Tuning a nanobody against a DUF4351 protein

A lone proline stands out in this binding site, near the start of a helix and just past a short loop, on a surface otherwise crowded with charged side chains. The target is a DUF4351 domain-containing protein from Clostridia, possibly just one domain of it, and the binder is a nanobody.

Target sequence: MFAIGYKEGKQQGQELVAKTILALKEKMFNGDVPKIMDMMNIPQADRTFYLEEINKLEEKQDKQHKRRQ

Starting nanobody: QVQLVESGGGLVQAGGSLRLSCAASGRGFSFLSVGWFRQAPGKEREFVAAINWNGGSTYYADSVKGRFTISRDNAKNTVYLQMNSLKPEDTAVYYCAAFYGSIRRRFTERPDYWGQGTQVTVSS

Co-folded model of the target and the binder:
């Protein structure tokens, strides 16, 4: 059994996937999140979760940008 | 990529009704949150109404509460704005706007996609 607990390892993997989707959304594919998820083979059951995670990340980026202004 | 096309605008007498449609093209409409903004000449664009991607939450500007109703039809990839009890101050170009995901503060500030707009004119 790895030193990282199953719950902690799953959360770390989820965060990486969400950040990858967001990076692709911002740099490529004209913001077509469903297409990005198709290309990454994201299971349909997980897509609502990742959609919410990238929205949270975008809000954090917007707050950071606003504070720098 | 998403394209949004508004329709249903026109000239109507005060007290009348109109229904605006926002047809979305592209993938994943069932994950798309959609709203309406409006802009009168010489004024800033303002939020009117929005509906969450899952249809579970609706939001309205105070100036339209009780008079306007937003709804969605995922089979037709379309969001509707039913506007009742129209007033001359509702005169504006109405824009459909959207982004993937749940409605948050970001949506009212910076939607990802915008339509071309449809004119609504309410005569007294």
């Amino acid at each position: 059994m790895f030193a990282i607990g199953y719950k902690e390892g799953k959360q770390q993997g989820q965060e990486l996937v969400a950040k990858t989707i967001l990076a692709l959304k911002e740099k490529m594919f004209n913001g077509d999140v469903p297409k990005i998820m198709d290309m990454m083979n994201i299971p349909q059951a997980d897509r609502t979760f990742y959609l919410e995670e990238i929205n949270k990340l975008e809000e954090k980026q917007d707050k950071q940008h606003k504070r720098r202004q | 990529q998403v394209q949004l096309v508004e329709s249903g605008g026109g000239l109507v007498q005060a007290g009348g009704s109109l229904r605006l449609s926002c047809a979305a093209s592209g993938r994943g409409f069932s994950f798309l949150s959609v709203g309406w903004f409006r802009q009168a000449p010489g004024k800033e664009r303002e939020f009117v109404a929005a509906i969450n991607w899952n249809g579970g939450s609706t939001y309205y500007a105070d100036s339209v509460k009780g008079r306007f109703t937003i709804s969605r039809d995922n089979a037709k990839n379309t969001v509707y704005l039913q506007m009742n009890s129209l007033k001359p101050e509702d005169t504006a170009v109405y824009y459909c706007a959207a982004f993937y995901g749940s409605i948050r503060r970001r949506f009212t500030e910076r939607p990802d996609y915008w339509g071309q707009g449809t004119q609504v004119t309410v005569s007294s």

All structures and effects on binding here are computational predictions, not measurements. Residues are numbered sequentially along each chain, without an antibody numbering scheme.

That proline is the target's P34. At the start, the nanobody's Y100 rests against it and V33, while the CDR3 arginines R104, R106 and R110 reach an acidic helix bearing E52, E58, E59 and D62. Each design makes replacements in the incumbent, the best nanobody so far.

1. It seems that F to A at position 99, Y to W at position 100 and R to K at position 110, placed in the starting CDR3, are favorable to predicted binding. A99 gives up the phenylalanine's contact with target N55. The larger W100 still covers target V33 and P34, and adds contact with D32 and a hydrogen bond to the G31 backbone. K110 keeps the salt bridge to target D62. The tryptophan's reach may help, though nothing isolates it. This becomes the incumbent.

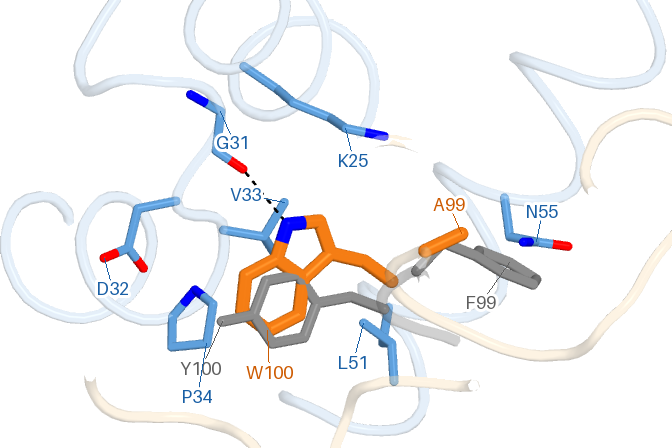
Y to W at position 100 and F to A at position 99 near target G31, V33, P34 and N55, with old side chains gray, new ones orange and target residues blue. In every panel, a dashed line is a polar contact in that particular model; a bond that most other predictions lack is treated as absent in the text.

2. Due to E to W at position 109 and Y to T at position 113, the modelled interaction is severely undermined. In the incumbent's CDR3, E109 pairs with target K66, and Y113 hydrogen-bonds to the backbone of target N30 and G31. Tryptophan has no charge and threonine is much shorter, so both links may suffer. The variant cannot be placed reliably, and design 1 stays.

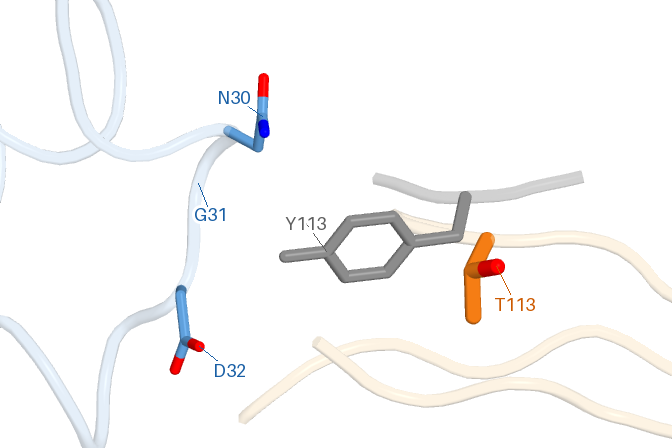
Y to T at position 113, beside target N30, G31 and D32.

3. Against the incumbent, G to V at position 28 with R to Q at position 105 likely loses by a wide margin on predicted binding. G28 in CDR1 only grazes target P34, and R105 in CDR3 sits near the like charge of target K66. The old contacts do not explain the loss, and the new pose is uncertain. Perhaps CDR1 needs glycine's flexibility.

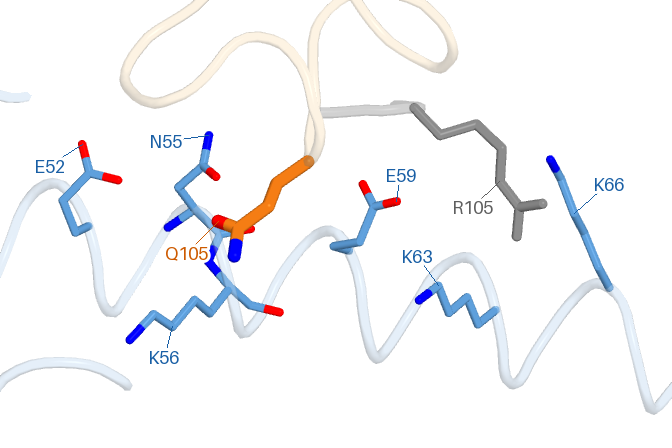
R to Q at position 105, laid onto the earlier pose, with target E59, K63 and K66.

4. Looking at R to Y at position 27, F to L at position 31 and G to D at position 101, the computed verdict is strongly unfavorable. No dependable pose emerges. The replacements remove the charge that pairs CDR1 with target D38, shrink the side chain against target L51, and put an acid in CDR3 near target E52. Any of these could be costly.

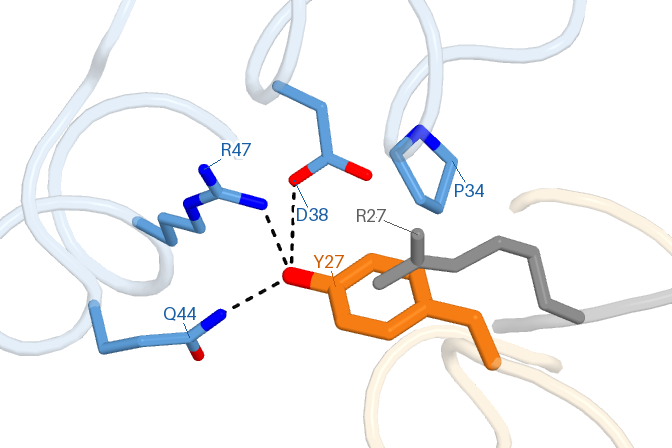
R to Y at position 27, with target P34, D38 and R47.

5. Following S to A at position 102 and K to Y at position 110, predicted binding is reduced. Alanine lacks the hydroxyl that S102 offers target E52, and tyrosine cannot reproduce the salt bridge from K110 to target D62. Losing polar partners for these acids is a plausible cause, though the variant's position is unresolved.

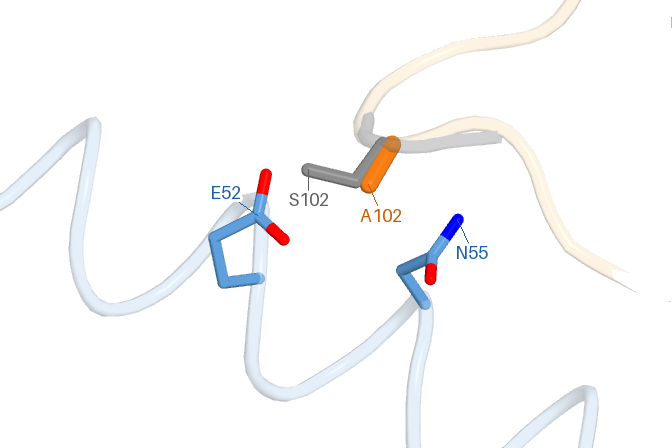
S to A at position 102, laid onto the earlier pose, with target E52 and N55.

6. It seems that R to S at position 106 and D to K at position 112, placed in the incumbent, are unfavorable to predicted binding. R106 forms salt bridges with target E58 and D62, which serine cannot do. D112 pairs with target K25 but lies near E58, so reversing its charge could cut both ways. There is no trustworthy pose to settle the matter, and design 1 remains the incumbent.

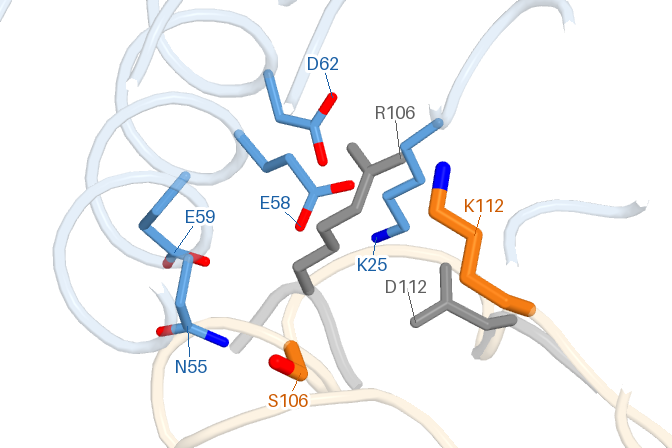
R to S at position 106 and D to K at position 112, laid onto the earlier pose, with target K25, E58 and D62.

7. Due to A to R at position 99 and K to R at position 110, the modelled interaction is reinforced. Where A99 had no lasting contact, R99 forms a salt bridge with target E58. R110 keeps the bridge to target D62 and also leans on E58. Nearby, binder R104 gains a bridge to target E59, although W53 loses a hydrogen bond to target E52. Long, positive side chains appear to suit this acidic helix, and both replacements are carried forward.

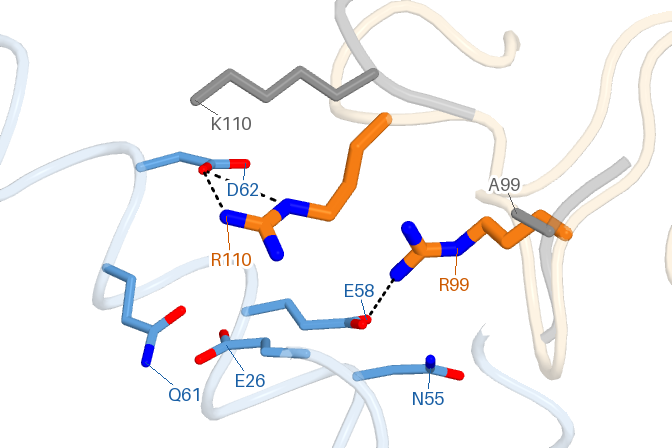
A to R at position 99 and K to R at position 110, with target E58 and D62.

8. Against the incumbent, R to W at position 99, R to Y at position 105 and R to E at position 110 together likely lose heavily on predicted binding. R105 has no stable target partner, but R99 and R110 pair with target E58 and D62. Stripping positive charge and adding an acid here probably spoils the electrostatic match. The model finds no convincing placement.

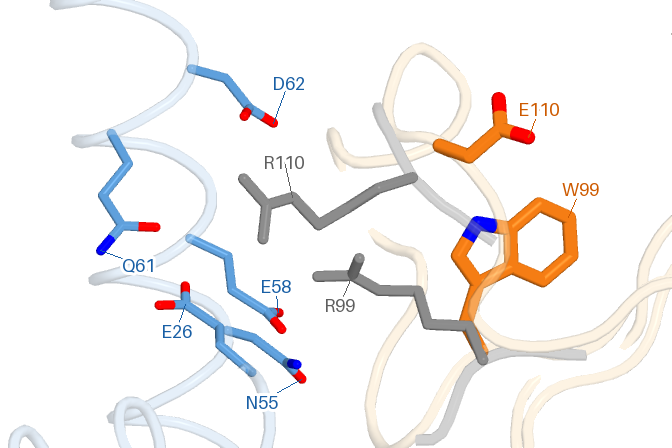
R to W at position 99 and R to E at position 110, laid onto the earlier pose, with target E58 and D62.

9. Looking at W to Y at position 100 and R to I at position 104, the computed verdict is favorable. The pose shifts. Y100 still covers target D32, V33 and P34, but trades the hydrogen bonds to G31 and N55 for a backbone-mediated one to K25. I104 drops the arginine's bridge to target E59 and has no steady contact. Binder R99 and R110 also lose their bridges, while R27 gains contact with target P34 and F31 with target R47. The benefit may come from the overall reseating, and neither replacement can claim it alone. This becomes the incumbent.

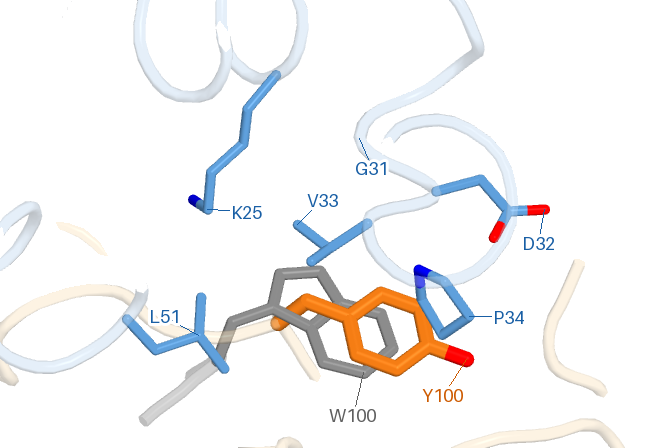
W to Y at position 100, with target K25, D32, V33 and P34.

10. Following Y to W at position 100, I to V at position 103 and R to N at position 106, predicted binding is sharply reduced. The pose moves, and W100 recovers its earlier bonds to target G31 and N55. But V103 loses the isoleucine's hold on target N55, E58 and E59, and N106 loses the arginine's bridges to target E26, E58 and D62. Since tryptophan featured in earlier incumbents, the shortened side chains are the likelier culprits.

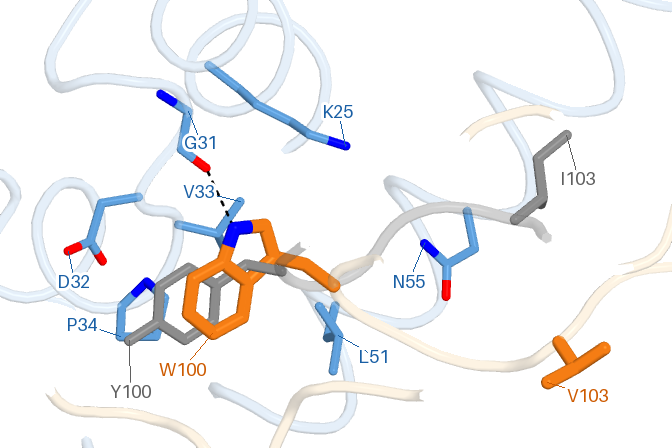
Y to W at position 100 and I to V at position 103, with target G31, P34 and N55.

11. It seems that R to S at position 27 and G to Y at position 101, placed in the incumbent, are very unfavorable to predicted binding. R27 lies against target P34 and pairs with D38, a job for which serine lacks both length and charge. G101 hydrogen-bonds through its backbone to target N55, and a ring may crowd that close approach. The new arrangement is too uncertain to check.

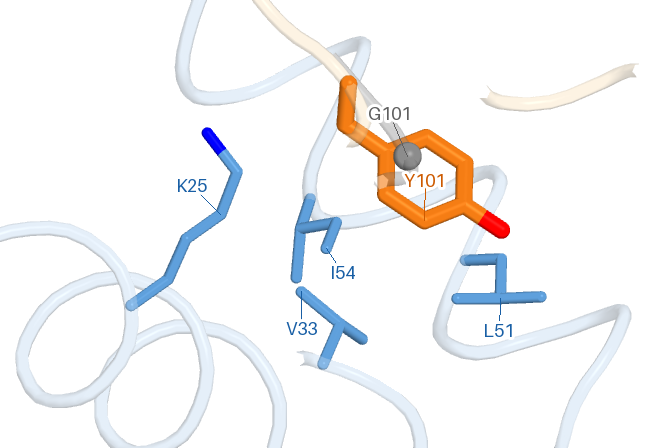
G to Y at position 101, with target K25, V33, L51 and I54.

12. Due to R to H at position 27 and I to W at position 103, the modelled interaction is badly undermined. H27 merely brushes target P34 and has no bridge to D38. W103 lies along target E58, E59 and D62, leaving N55, which also loses its hydrogen bonds with binder W53 and G101. The bulkier residue may pry the loop away, adding to the loss in CDR1.

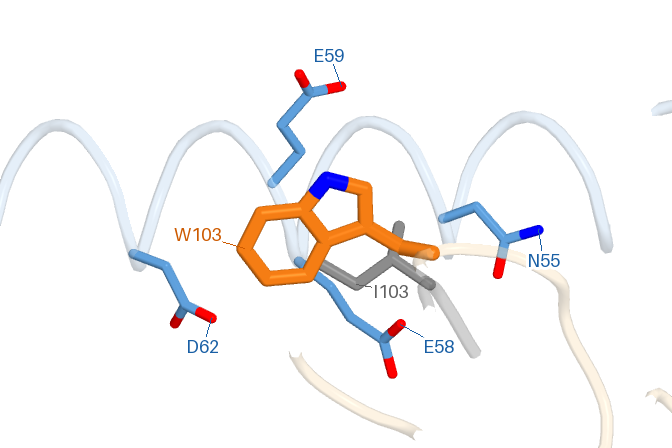
I to W at position 103, with target N55, E58, E59 and D62.

13. Against the incumbent, R to L at position 106 with D to T at position 112 likely loses by a long way on predicted binding. L106 keeps none of the arginine's contacts with target E26, E58, Q61 and D62. T112 does more than the aspartate did, bonding to the target's N30 backbone and touching D32, but the pose shifts and binder R27 leaves target P34 and D38. The missing charge at 106 is a reasonable suspect.

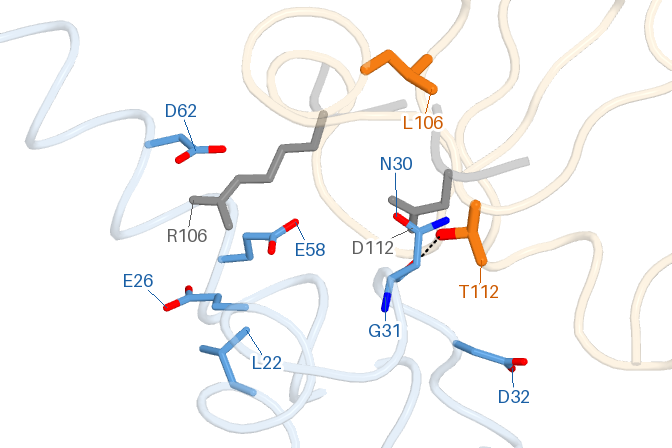
R to L at position 106 and D to T at position 112, with target E26, N30, D32, E58 and D62.

14. Looking at S to T at position 102 and R to Y at position 105, the computed verdict is strongly unfavorable. T102 swaps the serine's hydrogen bonds to target K25 and E58 for one to N55, which loses its bonds with binder W53 and G101. Y105 still touches target D62, but without the salt bridge. Even an extra methyl group may disturb this stretch, though the lost charge could matter as much.

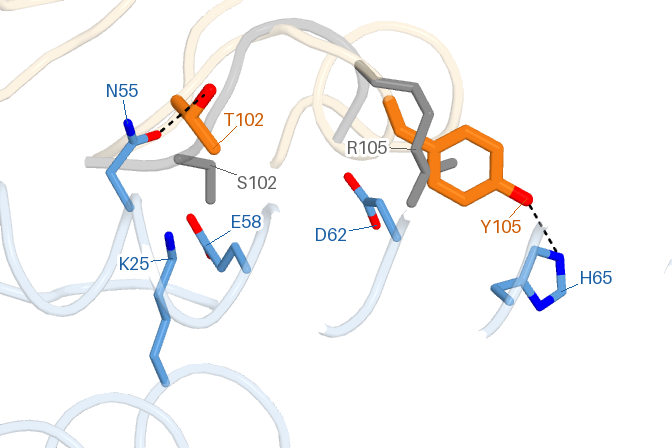
S to T at position 102 and R to Y at position 105, with target K25, N55, E58 and D62.

15. Following Y to H at position 100 and S to N at position 102, predicted binding is greatly reduced. H100 keeps the tyrosine's contacts and adds hydrogen bonds to the target backbone at G31 and V33. N102 turns from target K25 and E58 toward N55 and E59, while W53 in CDR2 loses contact with target T48 and N55. The new hydrogen bonds apparently fail to repay that rearrangement.

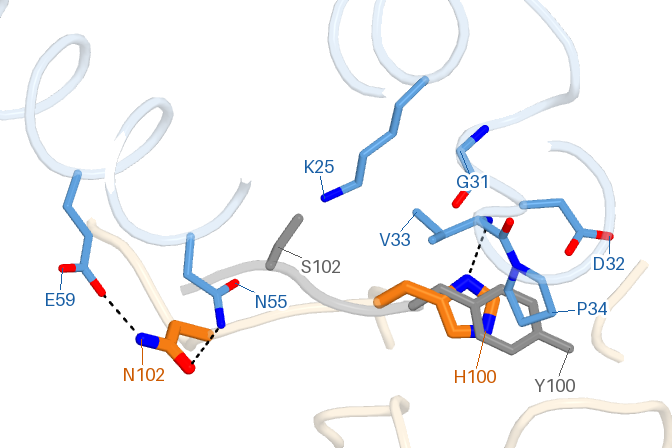
Y to H at position 100 and S to N at position 102, with target G31, V33, N55 and E59.

16. It seems that R to H at position 27 and Y to D at position 100, placed in the incumbent, are highly unfavorable to predicted binding. Both original residues touch target P34, and R27 also pairs with D38. Aspartate would replace a ring with a negative charge beside target D32 and the nonpolar V33, probably a poor match. The variant has no credible pose.

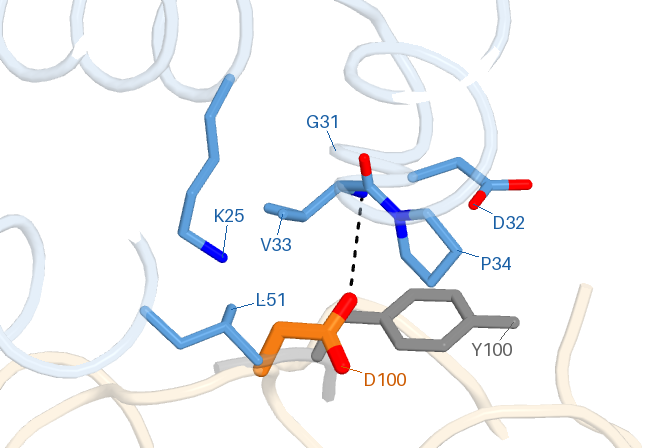
Y to D at position 100, with target D32, V33 and P34.

17. Due to N to I at position 54 and Y to M at position 100, the modelled interaction is deeply undermined. The binder's N54, in CDR2, only skims target E52. Methionine is hydrophobic but lacks the flat face that tyrosine presents to target P34. Ring shape may matter, though an effect on CDR2 cannot be excluded and the placement is unreliable.

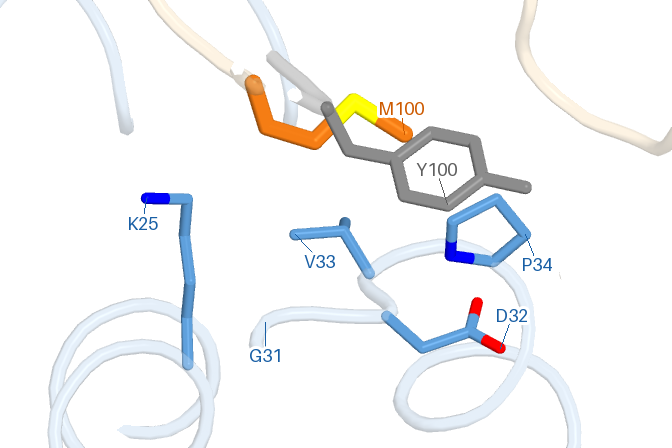
Y to M at position 100, with target D32, V33 and P34.

18. Against the incumbent, F to I at position 31 with Y to D at position 100 likely loses substantially on predicted binding. The binder's F31 rests against target R47 and L51, and Y100 against target D32, V33 and P34. Removing both rings probably costs much of the nonpolar contact, though no firm pose confirms this.

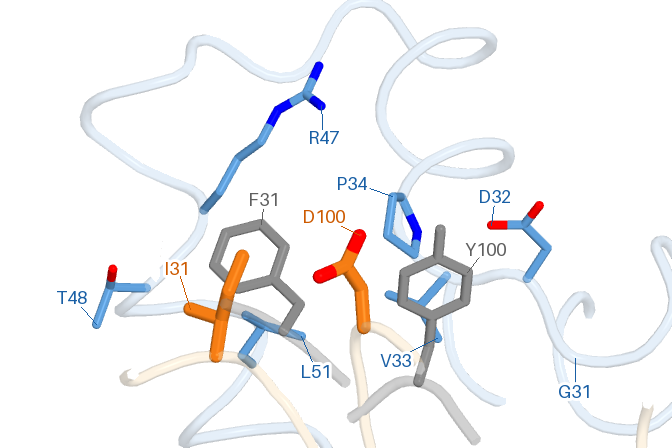
F to I at position 31 and Y to D at position 100, with target V33, P34, R47 and L51.

Design 9 is the best overall. It is predicted to bind far better than the start, with moderate confidence in the modelled interface. Positions 100 and 110 have returned to their original residues, leaving only F to R at position 99 and R to I at position 104.

Final nanobody: QVQLVESGGGLVQAGGSLRLSCAASGRGFSFLSVGWFRQAPGKEREFVAAINWNGGSTYYADSVKGRFTISRDNAKNTVYLQMNSLKPEDTAVYYCAARYGSIIRRFTERPDYWGQGTQVTVSS

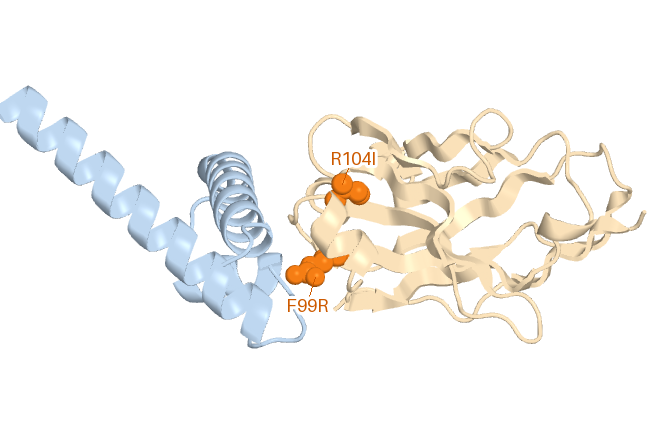
The final complex, with the target pale blue, the binder pale orange and side chains that differ from the start as orange spheres.

What does this target want? Since replacements always came in groups, the preferences are inferences. The predictions favor a large aromatic, Y or W, at binder position 100 over target V33 and P34, supported by R27 reaching target D38. They favor keeping the binder's F31 and W53 against the helix around target L51, and Y113 by the target's N30 loop.

Along the acidic helix, they favor the compact G101 and S102, the nonpolar I103, and positive charge from R105 and especially R106, which meets target E26, E58 and D62. R99 and I104 belong to the best combination, but their direct contacts do not explain why: R99 ends up near the like charge of target K25, and I104 has no steady partner.

The predictions argue against acids at 100, 101 or 110, larger residues at 101 and 102, resizing I103, and giving up arginine at 27 or 106. They also warn against chasing a single salt bridge. The one between binder R99 and target E58 returns in designs 10, 12, 14 and 15, all predicted to bind far worse than the incumbent that lacks it.